The target was the ribonuclease VapC from Rhodobacterales, with the sequence: MIILDTNVLSEVQRPAPDPNVMAWLDAQEPGNLYVTAITAEELLFGAFILPTGDRKTRLVGTIEAMLQDDFAGRILPYDGAASLFYAMRVSRARERGVSIGHADGQIGAIVAAQQAASIATRDTAPFQAMGVGVINPWEYQP

The starting binder was an antibody Fv with the sequence: VH: QVQLVQSGAEVKKPGASVKVSCKAFGYKFTTYSIHWVRQAPGQGLEWVGWIPPYNGNTNYAQKFQGRVTMTRDTSISTAYMELSRLRSDDTAVYYCARKQFYVVRFAIWGQGTMVTVSS VL: DIQMTQSPSSVSASVGDRVTIACRASESEDSVLNWYQQRPGKAPQLLIYAAWMLQSGVPSRFSGSGSGTDFTLTINSLQPEDFATYYCQQYGDYRLTFGGGTKLEIK

Modelled complex:
Amino acid sequence: MIILDTNVLSEVQRPAPDPNVMAWLDAQEPGNLYVTAITAEELLFGAFILPTGDRKTRLVGTIEAMLQDDFAGRILPYDGAASLFYAMRVSRARERGVSIGHADGQIGAIVAAQQAASIATRDTAPFQAMGVGVINPWEYQP
Amino acid sequence: QVQLVQSGAEVKKPGASVKVSCKAFGYKFTTYSIHWVRQAPGQGLEWVGWIPPYNGNTNYAQKFQGRVTMTRDTSISTAYMELSRLRSDDTAVYYCARKQFYVVRFAIWGQGTMVTVSS
Amino acid sequence: DIQMTQSPSSVSASVGDRVTIACRASESEDSVLNWYQQRPGKAPQLLIYAAWMLQSGVPSRFSGSGSGTDFTLTINSLQPEDFATYYCQQYGDYRLTFGGGTKLEIK
Repeated sequence: MIILDTNVLSEVQRPAPDPNVMAWLDAQEPGNLYVTAITAEELLFGAFILPTGDRKTRLVGTIEAMLQDDFAGRILPYDGAASLFYAMRVSRARERGVSIGHADGQIGAIVAAQQAASIATRDTAPFQAMGVGVINPWEYQP
Repeated sequence: QVQLVQSGAEVKKPGASVKVSCKAFGYKFTTYSIHWVRQAPGQGLEWVGWIPPYNGNTNYAQKFQGRVTMTRDTSISTAYMELSRLRSDDTAVYYCARKQFYVVRFAIWGQGTMVTVSS
Repeated sequence: DIQMTQSPSSVSASVGDRVTIACRASESEDSVLNWYQQRPGKAPQLLIYAAWMLQSGVPSRFSGSGSGTDFTLTINSLQPEDFATYYCQQYGDYRLTFGGGTKLEIK
């Protein structure tokens, strides 16, 4: 199980995505790739705040289609188990003087609640501080 | 090993309906969506629509709204496209294609099903 | 809907030539663009995705470029097997459209 952070999915939406990220994604089994409800919210919210117009309509439609198609049945909720891992891992990081943003803390907590899960992200530091497995697709070499 | 196998050619009269099947092999059917593309004789490719692999709305090209229905049976790894109120300009080869992850592109196509609509 | 205009509609070229096929979207700089090759009587085959990414198994003589509304497919050192029709395809607003096609004939 590999959970994709928001920045990985945002890269795919760019006109000229990073070739290492694209090659990494192509090497994965899609059934192993998950997103969190937090990431789904971040992507949708980022599109919904755009000015009304064709660009907003296309981006919202693209994100909705990706969530319904690519991640059908693989959008992980923030639930009671995740809330416990949030409290334990974020408080322990705070004791070490590491500040973790609320959204990153929730995503990392969902990852920590899954057995044998890693997160794929460009921003590795908050998740490393939470003691979860981290993959950086921008550093992938085939 | 990964392939899509479509039902055989069909001859129909105007006003009838046709249902084309697309059976998937060599992969987990519920992981990938199926798109349908047609090609009239001597013409270009025309997107018909798609069905998500799991919960979600079907999406049809505006031209086919109200005439096309796409369904799936996950127990036999099969997608279906049904086109109603057929007319002669619906004569085409109908392809199913598997969408690749993240970027909408089609690396895996069925062999095509010729649908002929004639009086 | 976004319209895709391909040019030329046909081209005749010799083996070894360099051929460029253009595709223009009616709007949107956010369109994802793919290229397909179709041989007579066969299903289309993916060549290029995301404007420039080469599909696995496709020869390196094929390349794609462009962004926004203007995209090109280039075939360097044309081979006899490249005789086919080429289609661009865009994805935007979760709806897809194909270009009208470019028929490549080898002299």

The site combined an acidic patch (Asp69 and Asp70), nearby nonpolar residues (Val12, Leu25, Pro30, Leu33 and Phe71) and a basic flank (Arg55 and Arg58). CDR-H3 lay across the acidic and nonpolar regions, while CDR-L1 faced the arginines. Binder residues are marked VH or VL and numbered sequentially along each chain; unmarked residues belong to the target. All structures and outcomes were computed, and none was tested experimentally.

When VL D93R was introduced into the starting design, predicted binding declined. VL Asp93, in CDR-L3, had rested against Arg58, so an arginine there may have been repelled. The variant could not be placed reliably on the target, leaving that explanation unconfirmed, and it was set aside.

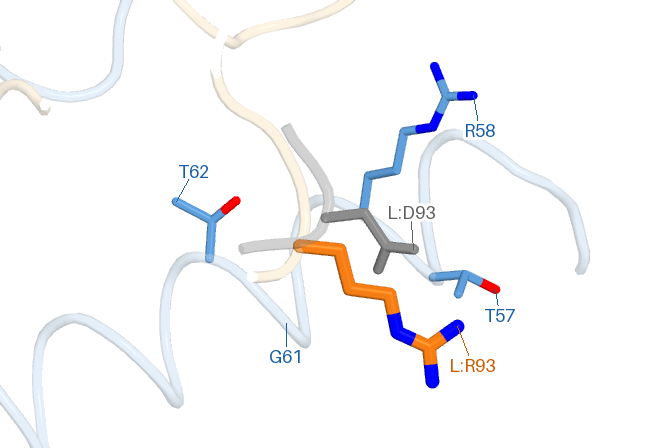
VL D93R near Arg58, Gly61 and Thr62, with the old side chain in gray, the new one in orange and target residues in blue. These views use one predicted model apiece and draw its polar contacts as dashes; the discussion ignores those that don't recur across predictions.

In terms of predicted binding, VH Y32F + VH K99E was a large step backward from the running best. VH Tyr32 in CDR-H1 had lain against Pro30, and VH Lys99 in CDR-H3 had formed salt bridges with Asp69 and Asp70. No dependable model of the new complex emerged. A glutamate facing the aspartates was the likelier cause, although this variant did not separate the mutations.

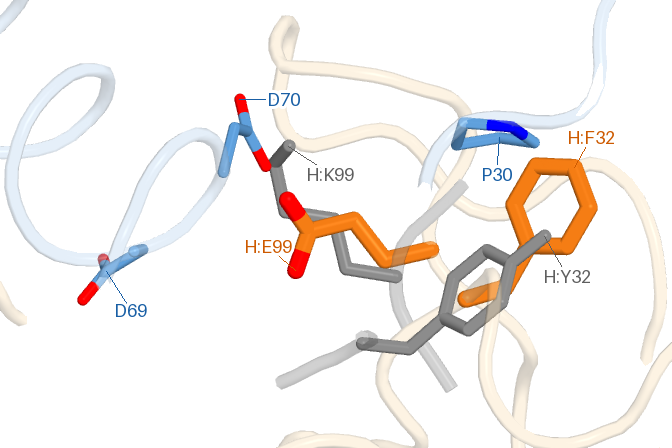
VH Y32F + VH K99E with Pro30, Asp69 and Asp70.

In the VH Y102L variant, the modelled bond with the target was far stronger than in the running best. The CDR-H3 tyrosine had contacted Val12 and Leu25. Leucine kept these contacts and the backbone hydrogen bond to Asp70, and also reached Leu9, Met66, Asp70 and Phe71. A compact, wholly nonpolar side chain apparently fitted this hydrophobic pocket better, and the variant became the running best.

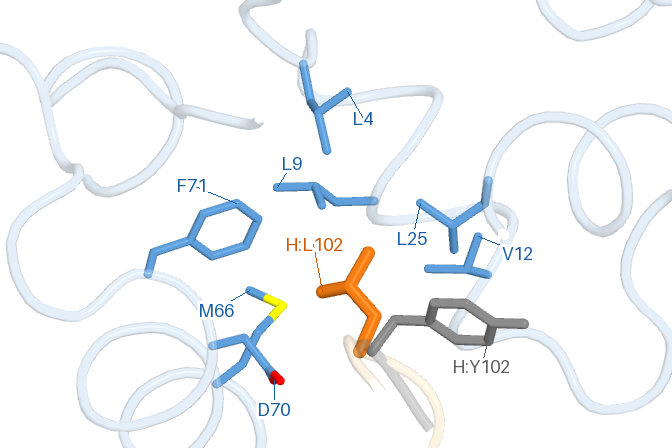
VH Y102L among Leu9, Val12, Leu25, Met66, Asp70 and Phe71.

When VH L102F was introduced, predicted binding declined. Phenylalanine reached Leu4 and Leu33 but gave up Leu9 and Met66, while neighbouring VH Phe101 lost contact with Leu25, Leu33 and Phe71. The adjacent rings may have competed for space, and leucine was retained.

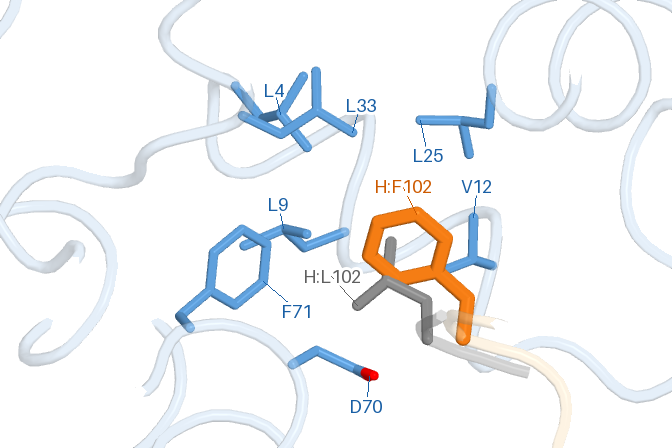
VH L102F among Leu4, Leu9, Val12, Leu25, Leu33 and Phe71.

VH T31D + VH Y54S was a predicted improvement over the running best. In CDR-H1, VH Asp31 kept the threonine's contact with Pro30 and added a hydrogen bond to the backbone of Gly31. In CDR-H2, VH Tyr54 had only grazed Ala72, and serine made no lasting contact. The new hydrogen bond offered a plausible explanation, though neither mutation was tested alone here. Both were carried forward.

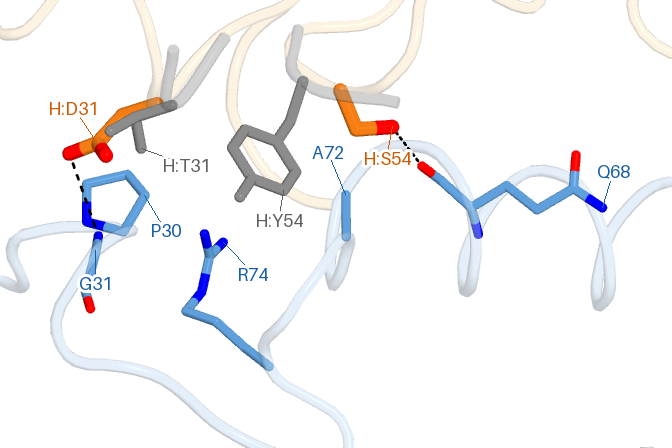
VH T31D + VH Y54S with Pro30, Gly31 and Ala72.

In the VH K99R + VL W52I variant, computed binding was about as strong as in the running best. Arginine kept the salt bridge to Asp70 but not that to Asp69, and isoleucine in CDR-L2 met Ala16 as tryptophan had. VH Leu102 lost its backbone hydrogen bond to Asp70, while VH Pro52 gained contact with Asp69. These changes may have offset one another, and neither mutation was kept.

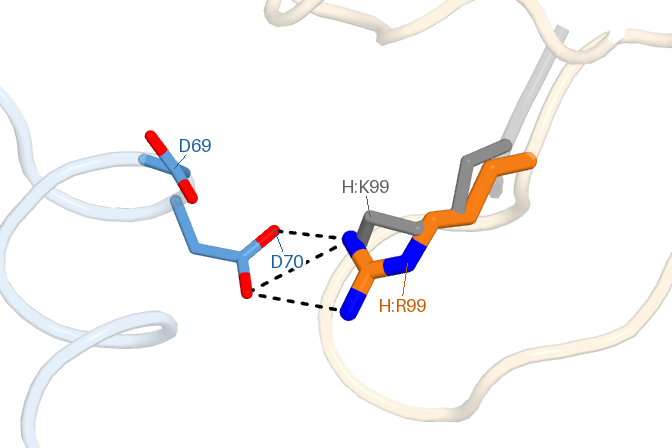
VH K99R beside Asp69 and Asp70.

When VL V32K + VL W52S was introduced, predicted binding improved. VL Val32 in CDR-L1 had scarcely reached Pro15, whereas the longer, polar lysine formed a hydrogen bond with Gln13. VL Ser52 retained only a marginal contact with Ala16. Elsewhere, VL Ser31 settled against Pro15, VH Leu102 lost a backbone hydrogen bond to Gln13, and VH Val103 left Val12 and Met22. The CDR-L1 gains perhaps outweighed these losses, and both mutations entered the running best.

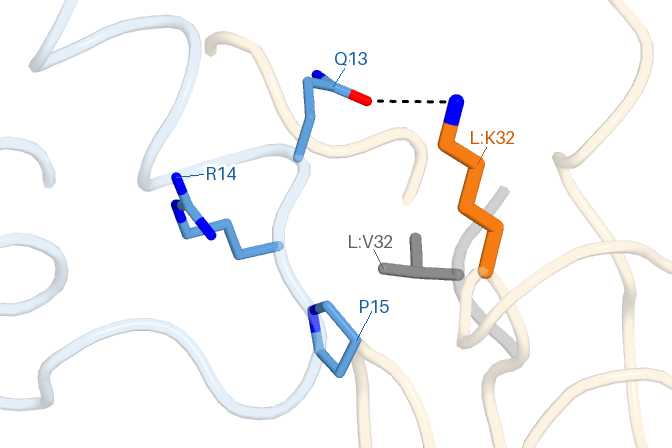
VL V32K beside Gln13, Arg14 and Pro15.

In terms of predicted binding, VH Y32F alone was neither a gain nor a loss. Either ring lay against Pro30, suggesting that the hydroxyl mattered little and that VH K99E had driven the earlier large decline. Tyrosine stayed in place.

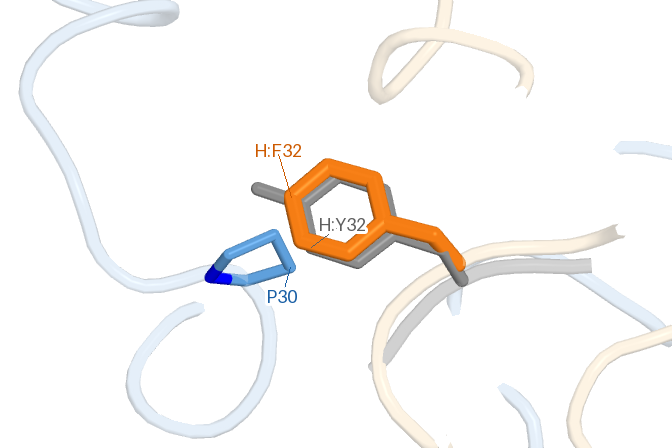
VH Y32F beside Pro30.

In the VH S54Y variant, modelled binding was about as strong as in the running best. Serine had brushed Ala72, and the restored tyrosine found no stable partner, so serine was kept. This indifference pointed to VH T31D as the probable source of the earlier paired gain.

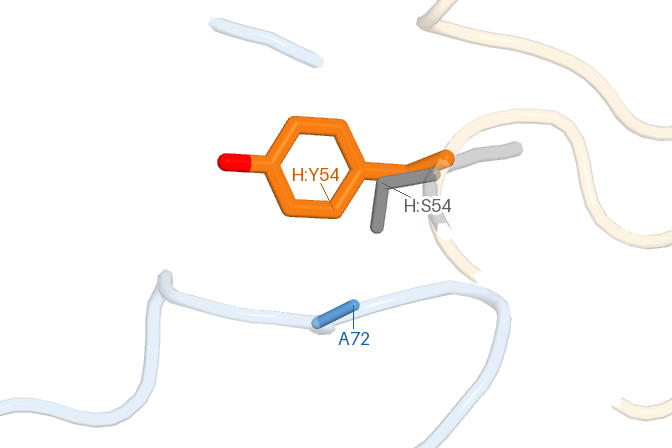
VH S54Y near Ala72.

When VH L102I + VL M53D was introduced, predicted binding declined. Isoleucine held Leu25, Met66, Phe71 and the backbone hydrogen bond to Asp70, but no longer reached Leu9 or Val12. In CDR-L2, VL Met53 had covered Ala16, Pro17 and Pro19, whereas aspartate merely skimmed Pro17 and Met22. Altered branching in the pocket or a charge on a nonpolar surface could each have been costly, despite a regained contact between VH Val103 and Met22. The pair was discarded.

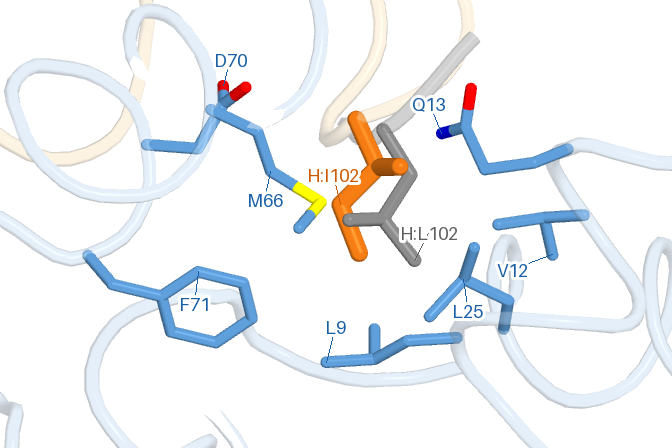
VH L102I among Leu9, Val12, Leu25, Met66 and Phe71.

VH K99R + VH F101L was a step backward in computed binding. Arginine again bridged only to Asp70, and VH Leu102 again lost its backbone hydrogen bond. In CDR-H3, VH Leu101 kept Pro30 and Asp70 but lacked the ring's contacts with Leu33 and Phe71. VH Pro53 also left Asp69, while VH Val103 gained Met22. Because VH K99R had been tolerated in another pairing, the missing ring was the likelier cause. Neither mutation was retained.

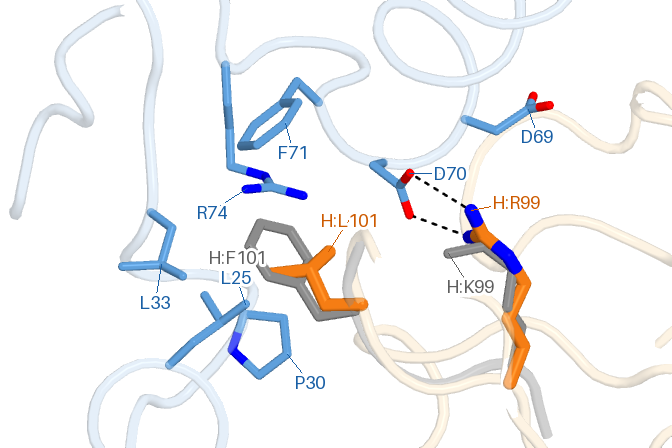
VH K99R + VH F101L with Pro30, Leu33, Asp69, Asp70 and Phe71.

In the VH P52I + VL Y94E variant, the predicted bond with the target was stronger than in the running best. Neither original residue had been making a persistent contact. VH Ile52 in CDR-H2 now lay against Asp69, taking over from VH Pro53, and VL Glu94 in CDR-L3 lightly touched Gly61 and Ala65. These modest changes did not clearly explain the gain. Both mutations were carried forward.

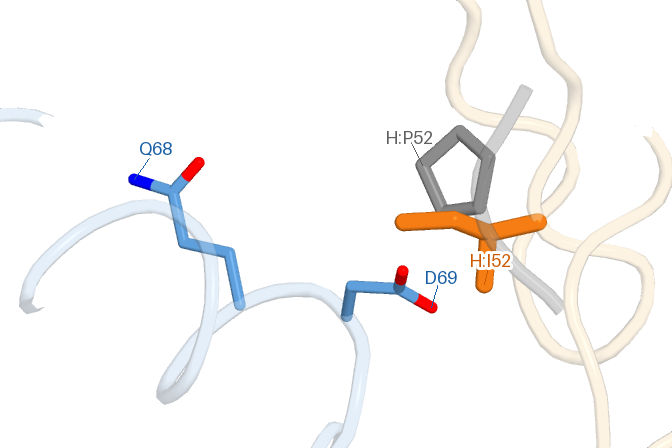
VH P52I beside Gln68 and Asp69.

When VL Y49F was introduced, predicted binding held steady. This framework position contacted Met22 with either ring, so the hydroxyl appeared dispensable. The running best kept its tyrosine.

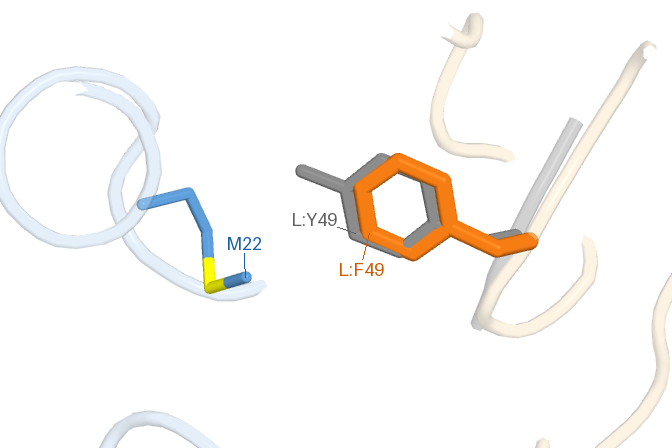
VL Y49F beside Met22.

In terms of modelled binding, VH L102T was a step backward. Threonine preserved the backbone hydrogen bond to Asp70 but none of the leucine's packing, presumably being too short and polar for the pocket. VH Phe101 also lost Leu4, and VL Lys32 lost its hydrogen bond to Gln13. Leucine was again retained.

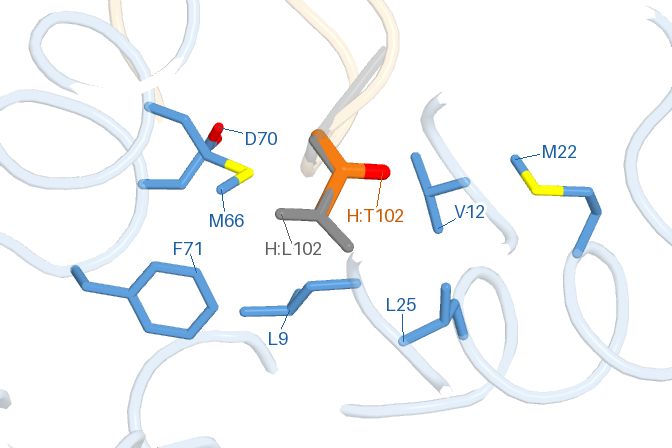
VH L102T among Leu9, Val12, Leu25, Met66, Asp70 and Phe71.

In the VL D30Y + VL Y49R variant, predicted binding was far weaker than in the running best. In CDR-L1, VL Tyr30 formed a hydrogen bond with Arg55, which the aspartate had by then only grazed. VL Arg49, however, exchanged the ring's packing against Met22 for glancing contacts with Met22 and Asp26. VH Phe101 lost Leu4 and Leu25, and VL Met53 lost Ala16. Loosened nonpolar packing probably outweighed the new bond, though neither mutation could be singled out, and both were dropped.

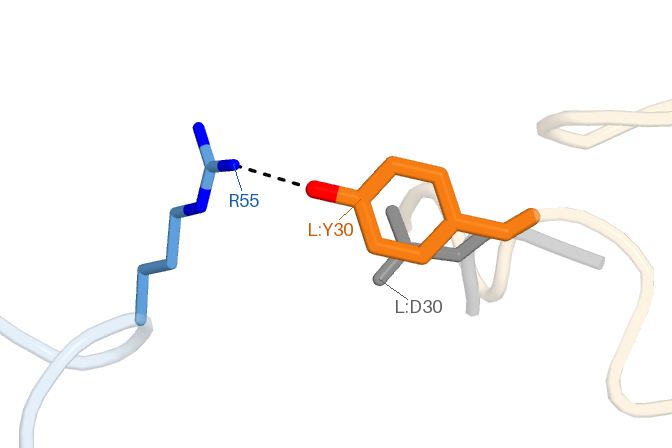
VL D30Y beside Arg55.

When VH F101M + VL E94L was introduced, computed binding declined. Methionine kept Pro30, Leu33, Asp70 and Phe71 but missed Leu4 and Leu25, while VL Leu94 touched Gly61 and Ala65 as faintly as glutamate had. VH Leu102 regained a backbone hydrogen bond to Gln13. Loss of the broad aromatic surface was the more plausible cause, although it was not isolated, and the running best stood.

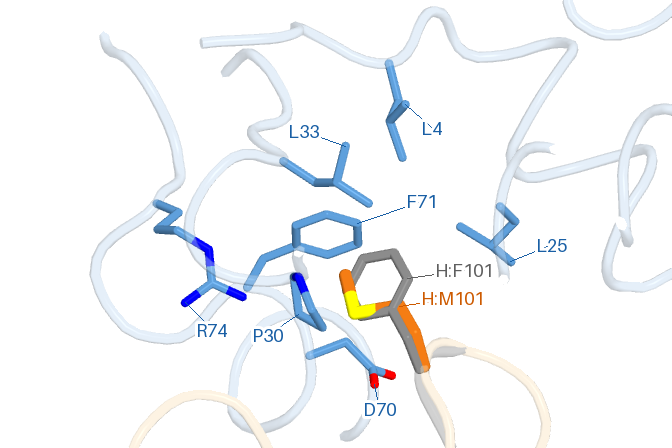
VH F101M among Leu4, Leu25, Pro30, Leu33 and Phe71.

The best design overall carried VH T31D + P52I + Y54S + Y102L and VL V32K + W52S + Y94E. Its interface was modelled with confidence, and it was predicted to bind far better than the start. Its sequence was: VH: QVQLVQSGAEVKKPGASVKVSCKAFGYKFTDYSIHWVRQAPGQGLEWVGWIIPSNGNTNYAQKFQGRVTMTRDTSISTAYMELSRLRSDDTAVYYCARKQFLVVRFAIWGQGTMVTVSS VL: DIQMTQSPSSVSASVGDRVTIACRASESEDSKLNWYQQRPGKAPQLLIYAASMLQSGVPSRFSGSGSGTDFTLTINSLQPEDFATYYCQQYGDERLTFGGGTKLEIK

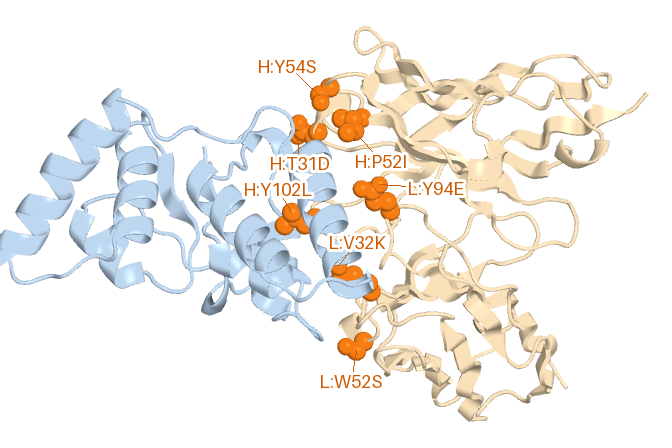
The final complex, with the target in pale blue, the binder in pale orange and side chains that differ from the start as orange spheres.

Taken together, the predictions favoured a binder anchored by CDR-H3. The clearest preference was for leucine at VH 102, in the pocket lined by Leu9, Val12, Leu25, Met66 and Phe71. Evidence from paired mutations also favoured phenylalanine at VH 101, spanning the adjacent nonpolar surface, and a positive charge at VH 99, where lysine bridged both Asp69 and Asp70.

Around this core, the favoured design placed hydrogen-bonding side chains at VH 31 and VL 32, facing Gly31 and Gln13, and isoleucine at VH 52. It kept an aromatic ring at VL 49 against Met22 and methionine at VL 53 over Ala16, Pro17 and Pro19. The choice of serine or tyrosine at VH 54 mattered little, as did the hydroxyls at VH 32 and VL 49. The predictions argued against aromatic or small polar residues at VH 102 and arginine at VL 93. Less directly, they also disfavoured isoleucine at VH 102, loss of the ring at VH 101, acidic residues at VH 99 or VL 53, and the combination of VL Tyr30 with VL Arg49.